Designing a Helical Minibinder for Archease

The surface of Archease covered by this binder includes a helix with acidic, aromatic and small nonpolar side chains, a neighbouring loop leading into a lysine-bearing strand, and the end of the protein chain. A 66-residue minibinder lies across it with two helices.

Target sequence: MKNARTDIGVAVRGPAAPAPETPRRDVSPPDRPDLRTPMTTGPGHSPHGHRSVPHTGDLRVEAWAPTREECIAEAVRGMVASFADLPADASCVARECVVAAGDDGRLLVDVLEEVVYRMDAAGELPVDITVTPEPGDVRVQFTMADSSTATQTGAVPKAVALHGLRLAQDAHGWACRVTLDV

Starting binder: PEELERALRRFLRRFRFDLRRLERRFRRYERRGGRRGGEEEIRRHMRRRFLNDFRYKLRRFLERYQ

The two are predicted to dock like this:
């Protein structure tokens, strides 16, 4: 179940730029059977995207894209957009890390938790992200702004919940669902 | 009224829970970071983020009960 964070090598190794590197759908709490909205787009929709559904105490982020790596990037964008607006002219720095790409669900968690870590430890928010496949890993490149320049528009994510986690491919591309503790 | 009192108790219980989560997250980040001398900066960032989030949640609470 658990991957040792040191074994993933991302934050421990201090990659060169760590920094390595819908209408309101009220989904009732878990006692409502809900076969999710489609995880991929139909005709007339963007081939990548995200959305979020806030609840008391947690937030669900859904994302879709043509590749696994783009889908992970969209999930990060969805998480940040759920709680922060950044000025278009915010000063930014480049950060980078490498995350092991074993299990797809674990990969999604590790990337999202890396963002939470950097927000907590360095006070930075990604205004942009690129995720690139590498043999056995993914490379994550962040464009980071100081979190103090953001206007808070939602509850701040504090951790990634493992229940209900999904990152999977279907006929239209990749899609994911993840719950964040806020 | 009773409704407001219950809502306030729920809000304060959540604040206490969030504070405990902050402490646990800080301990986790200390183990991960391994850097000496960076603890104060990490604490500063985490406190600032916590306070900003608390202000947001408090404003939302007050708007609901104005």
């Amino acid at each position: 179940m658990k991957n040792a964070r040191t074994d993933i090598g991302v934050a421990v190794r201090g990659p060169a730029a760590p920094a390595p590197e819908t209408p309101r759908r009220d989904v009732s709490p878990p006692d409502r059977p809900d076969l999710r909205t489609p995880m991929t787009t139909g005709p007339g929709h963007s081939p990548h995207g995200h959305r979020s559904v806030p609840h008391t105490g947690d937030l669900r982020v859904e994302a879709w894209a043509p590749t696994r790596e783009e889908c992970i990037a969209e999930a990060v964008r969805g998480m940040v957009a759920s709680f922060a607006d950044l000025p278009a002219d915010a000063s930014c720095v480049a950060r980078e890390c490498v995350v092991a790409a074993g299990d797809d669900g674990r990969l999604l968690v590790d990337v999202l938790e890396e963002v939470v870590y950097r927000m907590d430890a360095a006070g930075e928010l990604p205004v942009d992200i690129t995720v690139t496949p590498e043999p056995g890993d993914v490379r994550v490149q962040f464009t980071m702004a100081d979190s103090s320049t953001a206007t808070q528009t939602g509850a701040v994510p504090k951790a990634v919940a493992l229940h209900g986690l999904r990152l999977a491919q279907d006929a239209h591309g990749w899609a994911c669902r993840v719950t964040l503790d806020v | 009224p009773e409704e407001l009192e219950r809502a306030l108790r729920r809000f304060l219980r959540r604040f206490r829970f969030d504070l405990r989560r902050l402490e646990r997250r800080f301990r986790r980040y200390e183990r991960r970071g391994g850097r000496r001398g960076g603890e104060e900066e990490i604490r500063r960032h985490m406190r600032r983020r916590f306070l900003n989030d608390f202000r947001y949640k408090l404003r939302r609470f007050l708007e609901r009960y104005q």

Every structure and binding effect here is computed, not measured. Each mutant is built on and compared with the reference, the best design so far. Residues mentioned with numbers up to 66 belong to the binder, and the rest to the target.

Problem: Asp18 grazes target Val182, and Met46 rests against target Asp120. Would the Asp18→Leu, Met46→Asn mutant outcompete the starting binder?

Solution: No, it is predicted to lose heavily, with no reliable placement on the target. The shorter, polar asparagine may give up useful packing, though either replacement could be responsible.

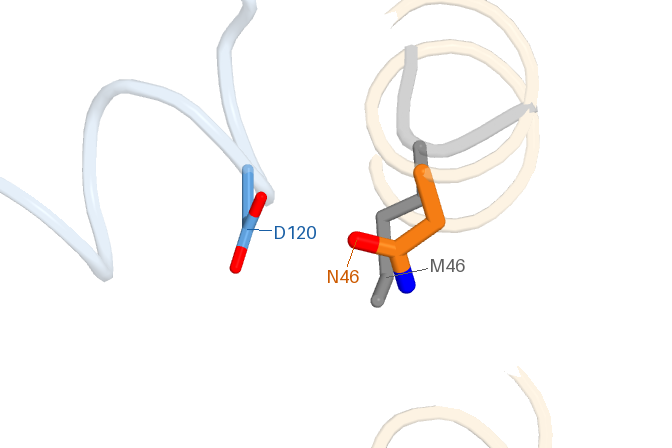
Met46→Asn near target Asp120, with the old side chain gray, the new one orange and the target blue. In every panel, a dashed line is a polar contact in that particular model; the text counts only contacts that most of the models share.

Problem: Arg25, on the first helix, forms a salt bridge with target Asp120 and leans on Lys158. Does Arg25→Lys confer improved recognition?

Solution: Yes, predicted recognition improves, and this mutant becomes the reference. Lysine keeps the salt bridge and hydrogen-bonds to the Lys158 backbone. Meanwhile, binder Arg21 loses both its close approach to the like-charged Lys158 and its hydrogen bond to the Val182 backbone. The new bond and reduced repulsion may account for the gain.

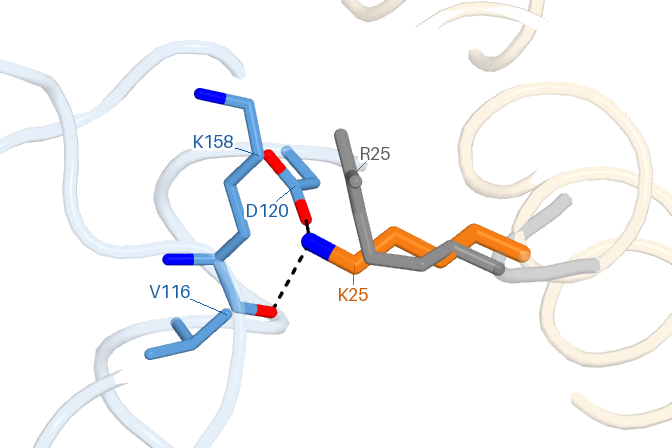
Arg25→Lys with target Val116, Asp120 and Lys158.

Problem: On the second helix, Arg49 contacts target Met119 and Val156 and pairs with Asp120. Asp53 hydrogen-bonds to target Gln152 and the Val156 backbone and pairs with Lys158. Is it true that Arg49→Lys with Asp53→Glu would impair recognition?

Solution: True, predicted recognition is severely impaired, and no convincing complex forms. Both charges are preserved, which suggests that reach and shape matter at one or both positions.

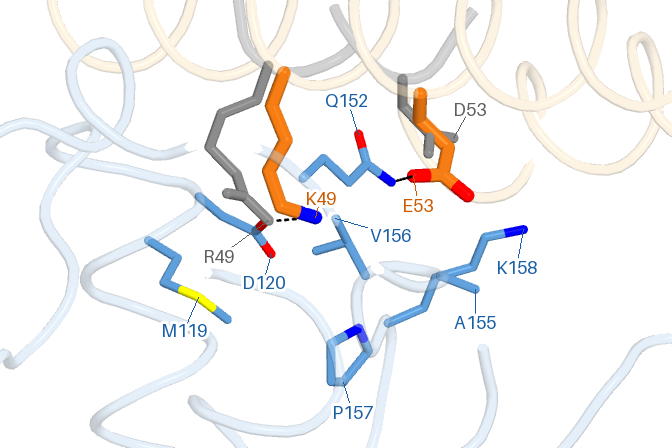
Arg49→Lys and Asp53→Glu with target Met119, Asp120, Gln152, Val156 and Lys158.

Problem: Arg48 hydrogen-bonds to target Ser147, while Asp53 links Gln152, Val156 and Lys158. What happens to affinity when Arg48→Gly and Asp53→Trp are introduced?

Solution: Computed affinity falls sharply, leaving the binder's position uncertain. Bulky tryptophan probably cannot reproduce aspartate's polar network, and glycine may also loosen the helix.

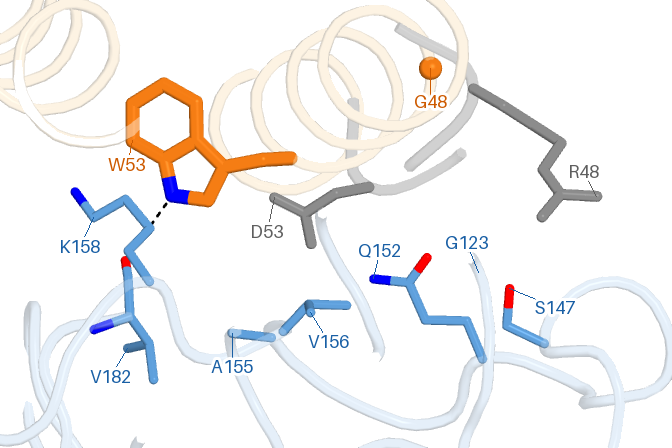
Arg48→Gly and Asp53→Trp with target Ser147, Gln152, Val156 and Lys158.

Problem: Arg49 engages target Met119, Asp120 and Val156. Tyr56 lies along the target loop from Gln152 to Ala155, hydrogen-bonding to the Thr153 backbone. Do Arg49→Ile and Tyr56→Phe render the binder less effective?

Solution: Yes, it is predicted to be far less effective, with no dependable bound arrangement. Both replacements remove polar groups, and the combined loss may be too much for this reference. That does not show that either is harmful alone.

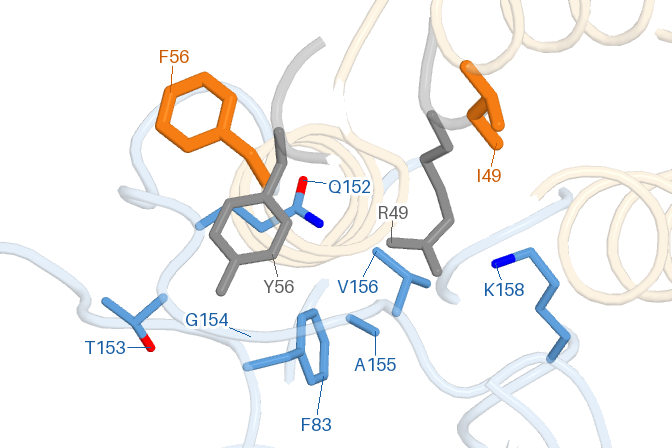
Arg49→Ile and Tyr56→Phe with target Phe83, Gln152 through Val156, and Lys158.

Problem: Gly37, early in the second helix, has no lasting target contact. Would the Gly37→Ile mutant outcompete the reference?

Solution: No, it is expected to lose by a wide margin, and it cannot be placed with confidence. Contacts do not explain this, but a branched side chain might disturb the nearby turn between the helices.

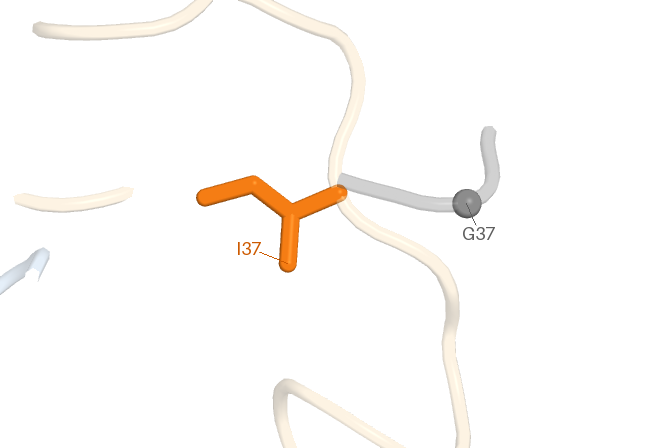
Gly37→Ile, with no target residue near enough to draw.

Problem: Lys57 sits close to another positive charge, target Lys158. Does Lys57→Asp improve recognition?

Solution: No, modelled recognition worsens greatly, and no clear binding mode emerges. Simple charge pairing suggests the opposite result. Perhaps aspartate is repelled by binder Asp53, a helical turn away, or by the target's acidic chain end.

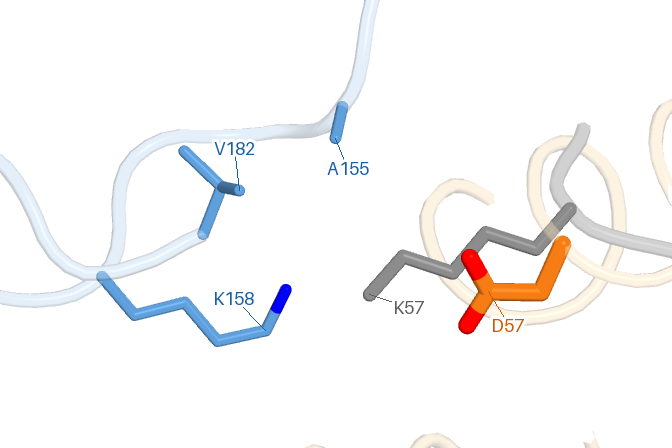
Lys57→Asp with target Ala155, Lys158 and Val182.

Problem: Neither Gly33, late in the first helix, nor Arg60, on the second, consistently touches the target. Is it true that Gly33→Ala with Arg60→Lys would impair recognition?

Solution: Not true; predicted recognition improves, and both replacements enter the reference. Ala33 brushes target Tyr117, while Lys60 finds no regular partner. Alanine may steady the helix, although its effect cannot be separated from that of Lys60.

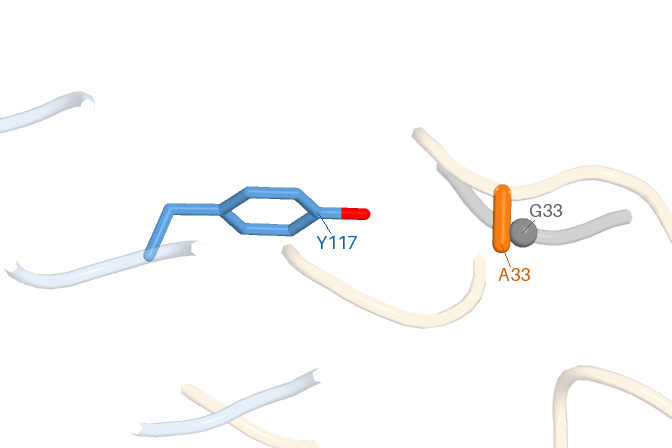
Gly33→Ala beside target Tyr117.

Problem: Arg49 now packs against target Met119 and Asp120, bonding to the backbone of the former and the carboxylate of the latter. What happens to affinity with Arg49→Tyr?

Solution: Predicted affinity holds about steady, so the reference stays. Tyrosine loses the hydrogen bond and salt bridge but packs against Met119, Asp120 and Val156. Packing can apparently make up for polar interactions here.

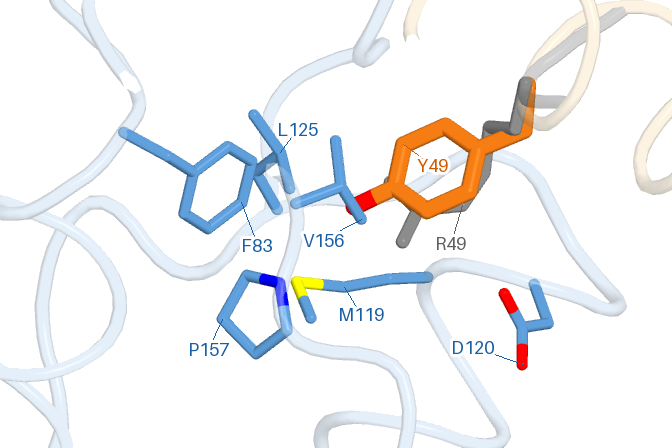
Arg49→Tyr with target Met119, Asp120 and Val156.

Problem: Arg14 hydrogen-bonds to the backbone of target Val182, Ala33 and Arg48 skim Tyr117 and Ser148 respectively, and Tyr56 covers the target loop. Do Arg14→Gln, Ala33→Ile, Arg48→Thr and Tyr56→Arg make the binder less effective?

Solution: Yes, much less effective in the prediction, which yields no trustworthy complex. Losing the ring at position 56 is a plausible cause, but the other replacements may contribute.

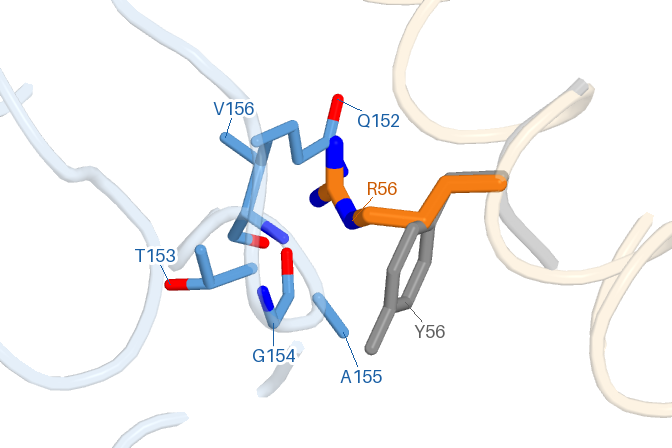
Tyr56→Arg with target Gln152 through Val156.

Problem: Arg49 holds target Met119 and Asp120, and Asp53 and Tyr56 engage the target loop. Lys57, still near Lys158, hydrogen-bonds to the Val182 backbone. Would a mutant with Arg49→Met, Asp53→Ser, Tyr56→Phe and Lys57→Arg outcompete the reference?

Solution: No, it is predicted to fall far behind, without a well-defined position. Serine cannot form aspartate's salt bridge to Lys158, making position 53 a likely, though unproven, source of the loss.

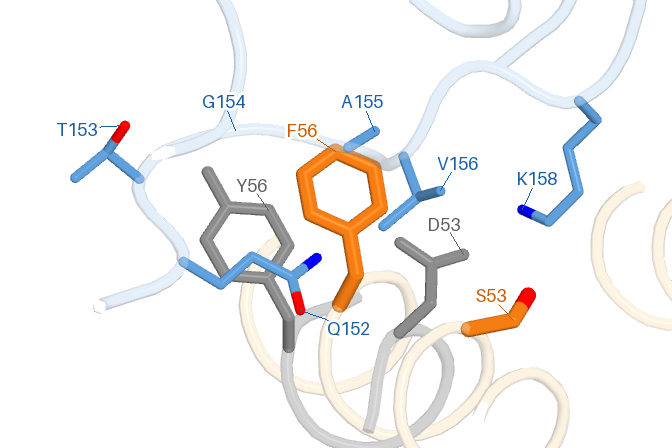
Asp53→Ser and Tyr56→Phe with target Gln152 through Val156, and Lys158.

Problem: Ala33 just reaches target Tyr117. Does Ala33→Met confer improved recognition?

Solution: No; computed recognition is essentially unaffected, and alanine stays. Methionine also makes only glancing contact with Tyr117, so its extra length seems to find little use.

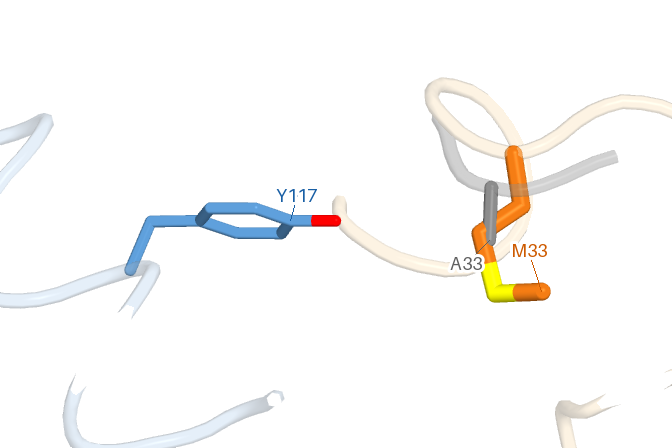
Ala33→Met beside target Tyr117.

Problem: Arg21 now rests on target Lys158 and pairs with Asp181. Arg32 pairs with target Glu114 and lies against Tyr117, near the like-charged Arg118. Arg48 grazes Ser148, and Tyr56 covers the loop. Is it true that Arg21→Glu, Arg32→Lys, Arg48→Val and Tyr56→Phe would impair recognition?

Solution: Not true; predicted recognition stays roughly level, and the reference is unchanged. Glu21 and Val48 make no lasting contacts, while Lys32 keeps both Glu114 and Tyr117. Phe56 covers the same loop without the hydrogen bond, suggesting that the ring matters more than the hydroxyl.

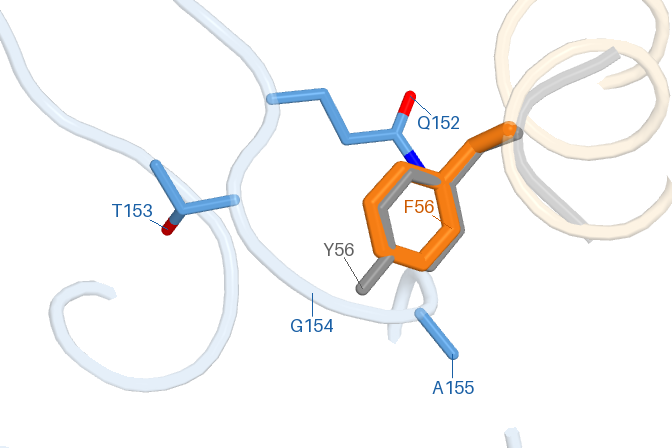
Tyr56→Phe with target Gln152 through Ala155.

Problem: Leu22 has no regular target partner, and Lys25 bonds to target Asp120 and the Lys158 backbone. His45 lies over target Ala121 through Gly123, and Arg49 holds Met119 and Asp120. What happens to affinity with Leu22→Phe, Lys25→Arg, His45→Asn and Arg49→Ile?

Solution: Predicted affinity rises, and this mutant becomes the reference. Phe22 still has no steady partner. Arg25 keeps lysine's bonds and adds packing against Lys158, Asn45 hydrogen-bonds to the Ala121 backbone, and Ile49 nestles against Met119 and Val156. Elsewhere, binder Arg48 regains its bond to Ser147, and Arg21 stops packing against Asp181. Nonpolar contact at 49 and the backbone bond at 45 may both help, but no single replacement can be credited.

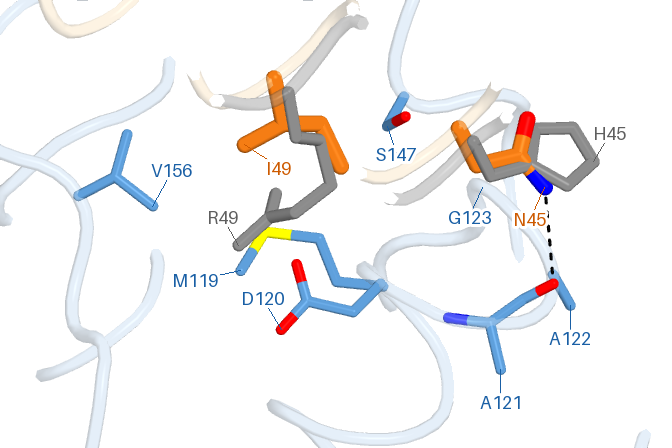
His45→Asn and Arg49→Ile with target Met119 through Gly123, Ser147 and Val156.

Problem: Arg21 now only skims target Lys158, Asp181 and Val182, while Tyr56 still covers the loop and bonds to Thr153. Do Arg21→Ser and Tyr56→Glu render the binder less effective?

Solution: Yes, it is predicted to be far less effective, with no reliable placement. Because Arg21 makes so little contact, the likelier cause is exchanging a broad ring for a flexible acid.

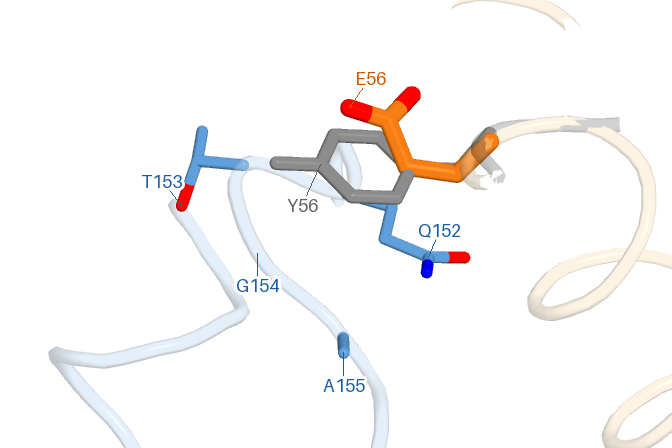
Tyr56→Glu with target Gln152 through Ala155.

The best design carries Leu22→Phe, Gly33→Ala, His45→Asn, Arg49→Ile and Arg60→Lys, with position 25 back at arginine. It is predicted to bind far better than the starting binder, through a confidently modelled interface.

Final binder: PEELERALRRFLRRFRFDLRRFERRFRRYERRAGRRGGEEEIRRNMRRIFLNDFRYKLRKFLERYQ

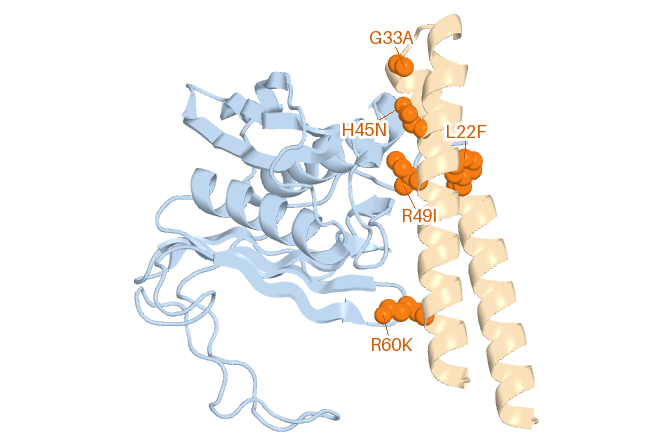
The final complex, with Archease pale blue, the binder pale orange and side chains that differ from the start as orange spheres.

On the first helix, the predictions favor arginine or lysine at 25 and 32, facing target Asp120 and Glu114. Tyr29 packs against Tyr117 and bonds to Asp120, while Ile42 and Met46 on the second helix cover Ala121 and Asp120, although none of these three is tested alone.

Further along the second helix, they favor Asp53 linking target Gln152, Val156 and Lys158, and an aromatic ring at 56 over the loop. Position 49 suits a side chain that packs against Met119, with arginine, tyrosine or isoleucine serving depending on context. The best design also places asparagine at 45 against the target backbone and alanine at 33.

The predictions disfavor isoleucine at 37 and aspartate at 57. Every mutant that replaces Asp53 or puts a charge at 56 also fares far worse, so these changes look best avoided, though each comes alongside other replacements.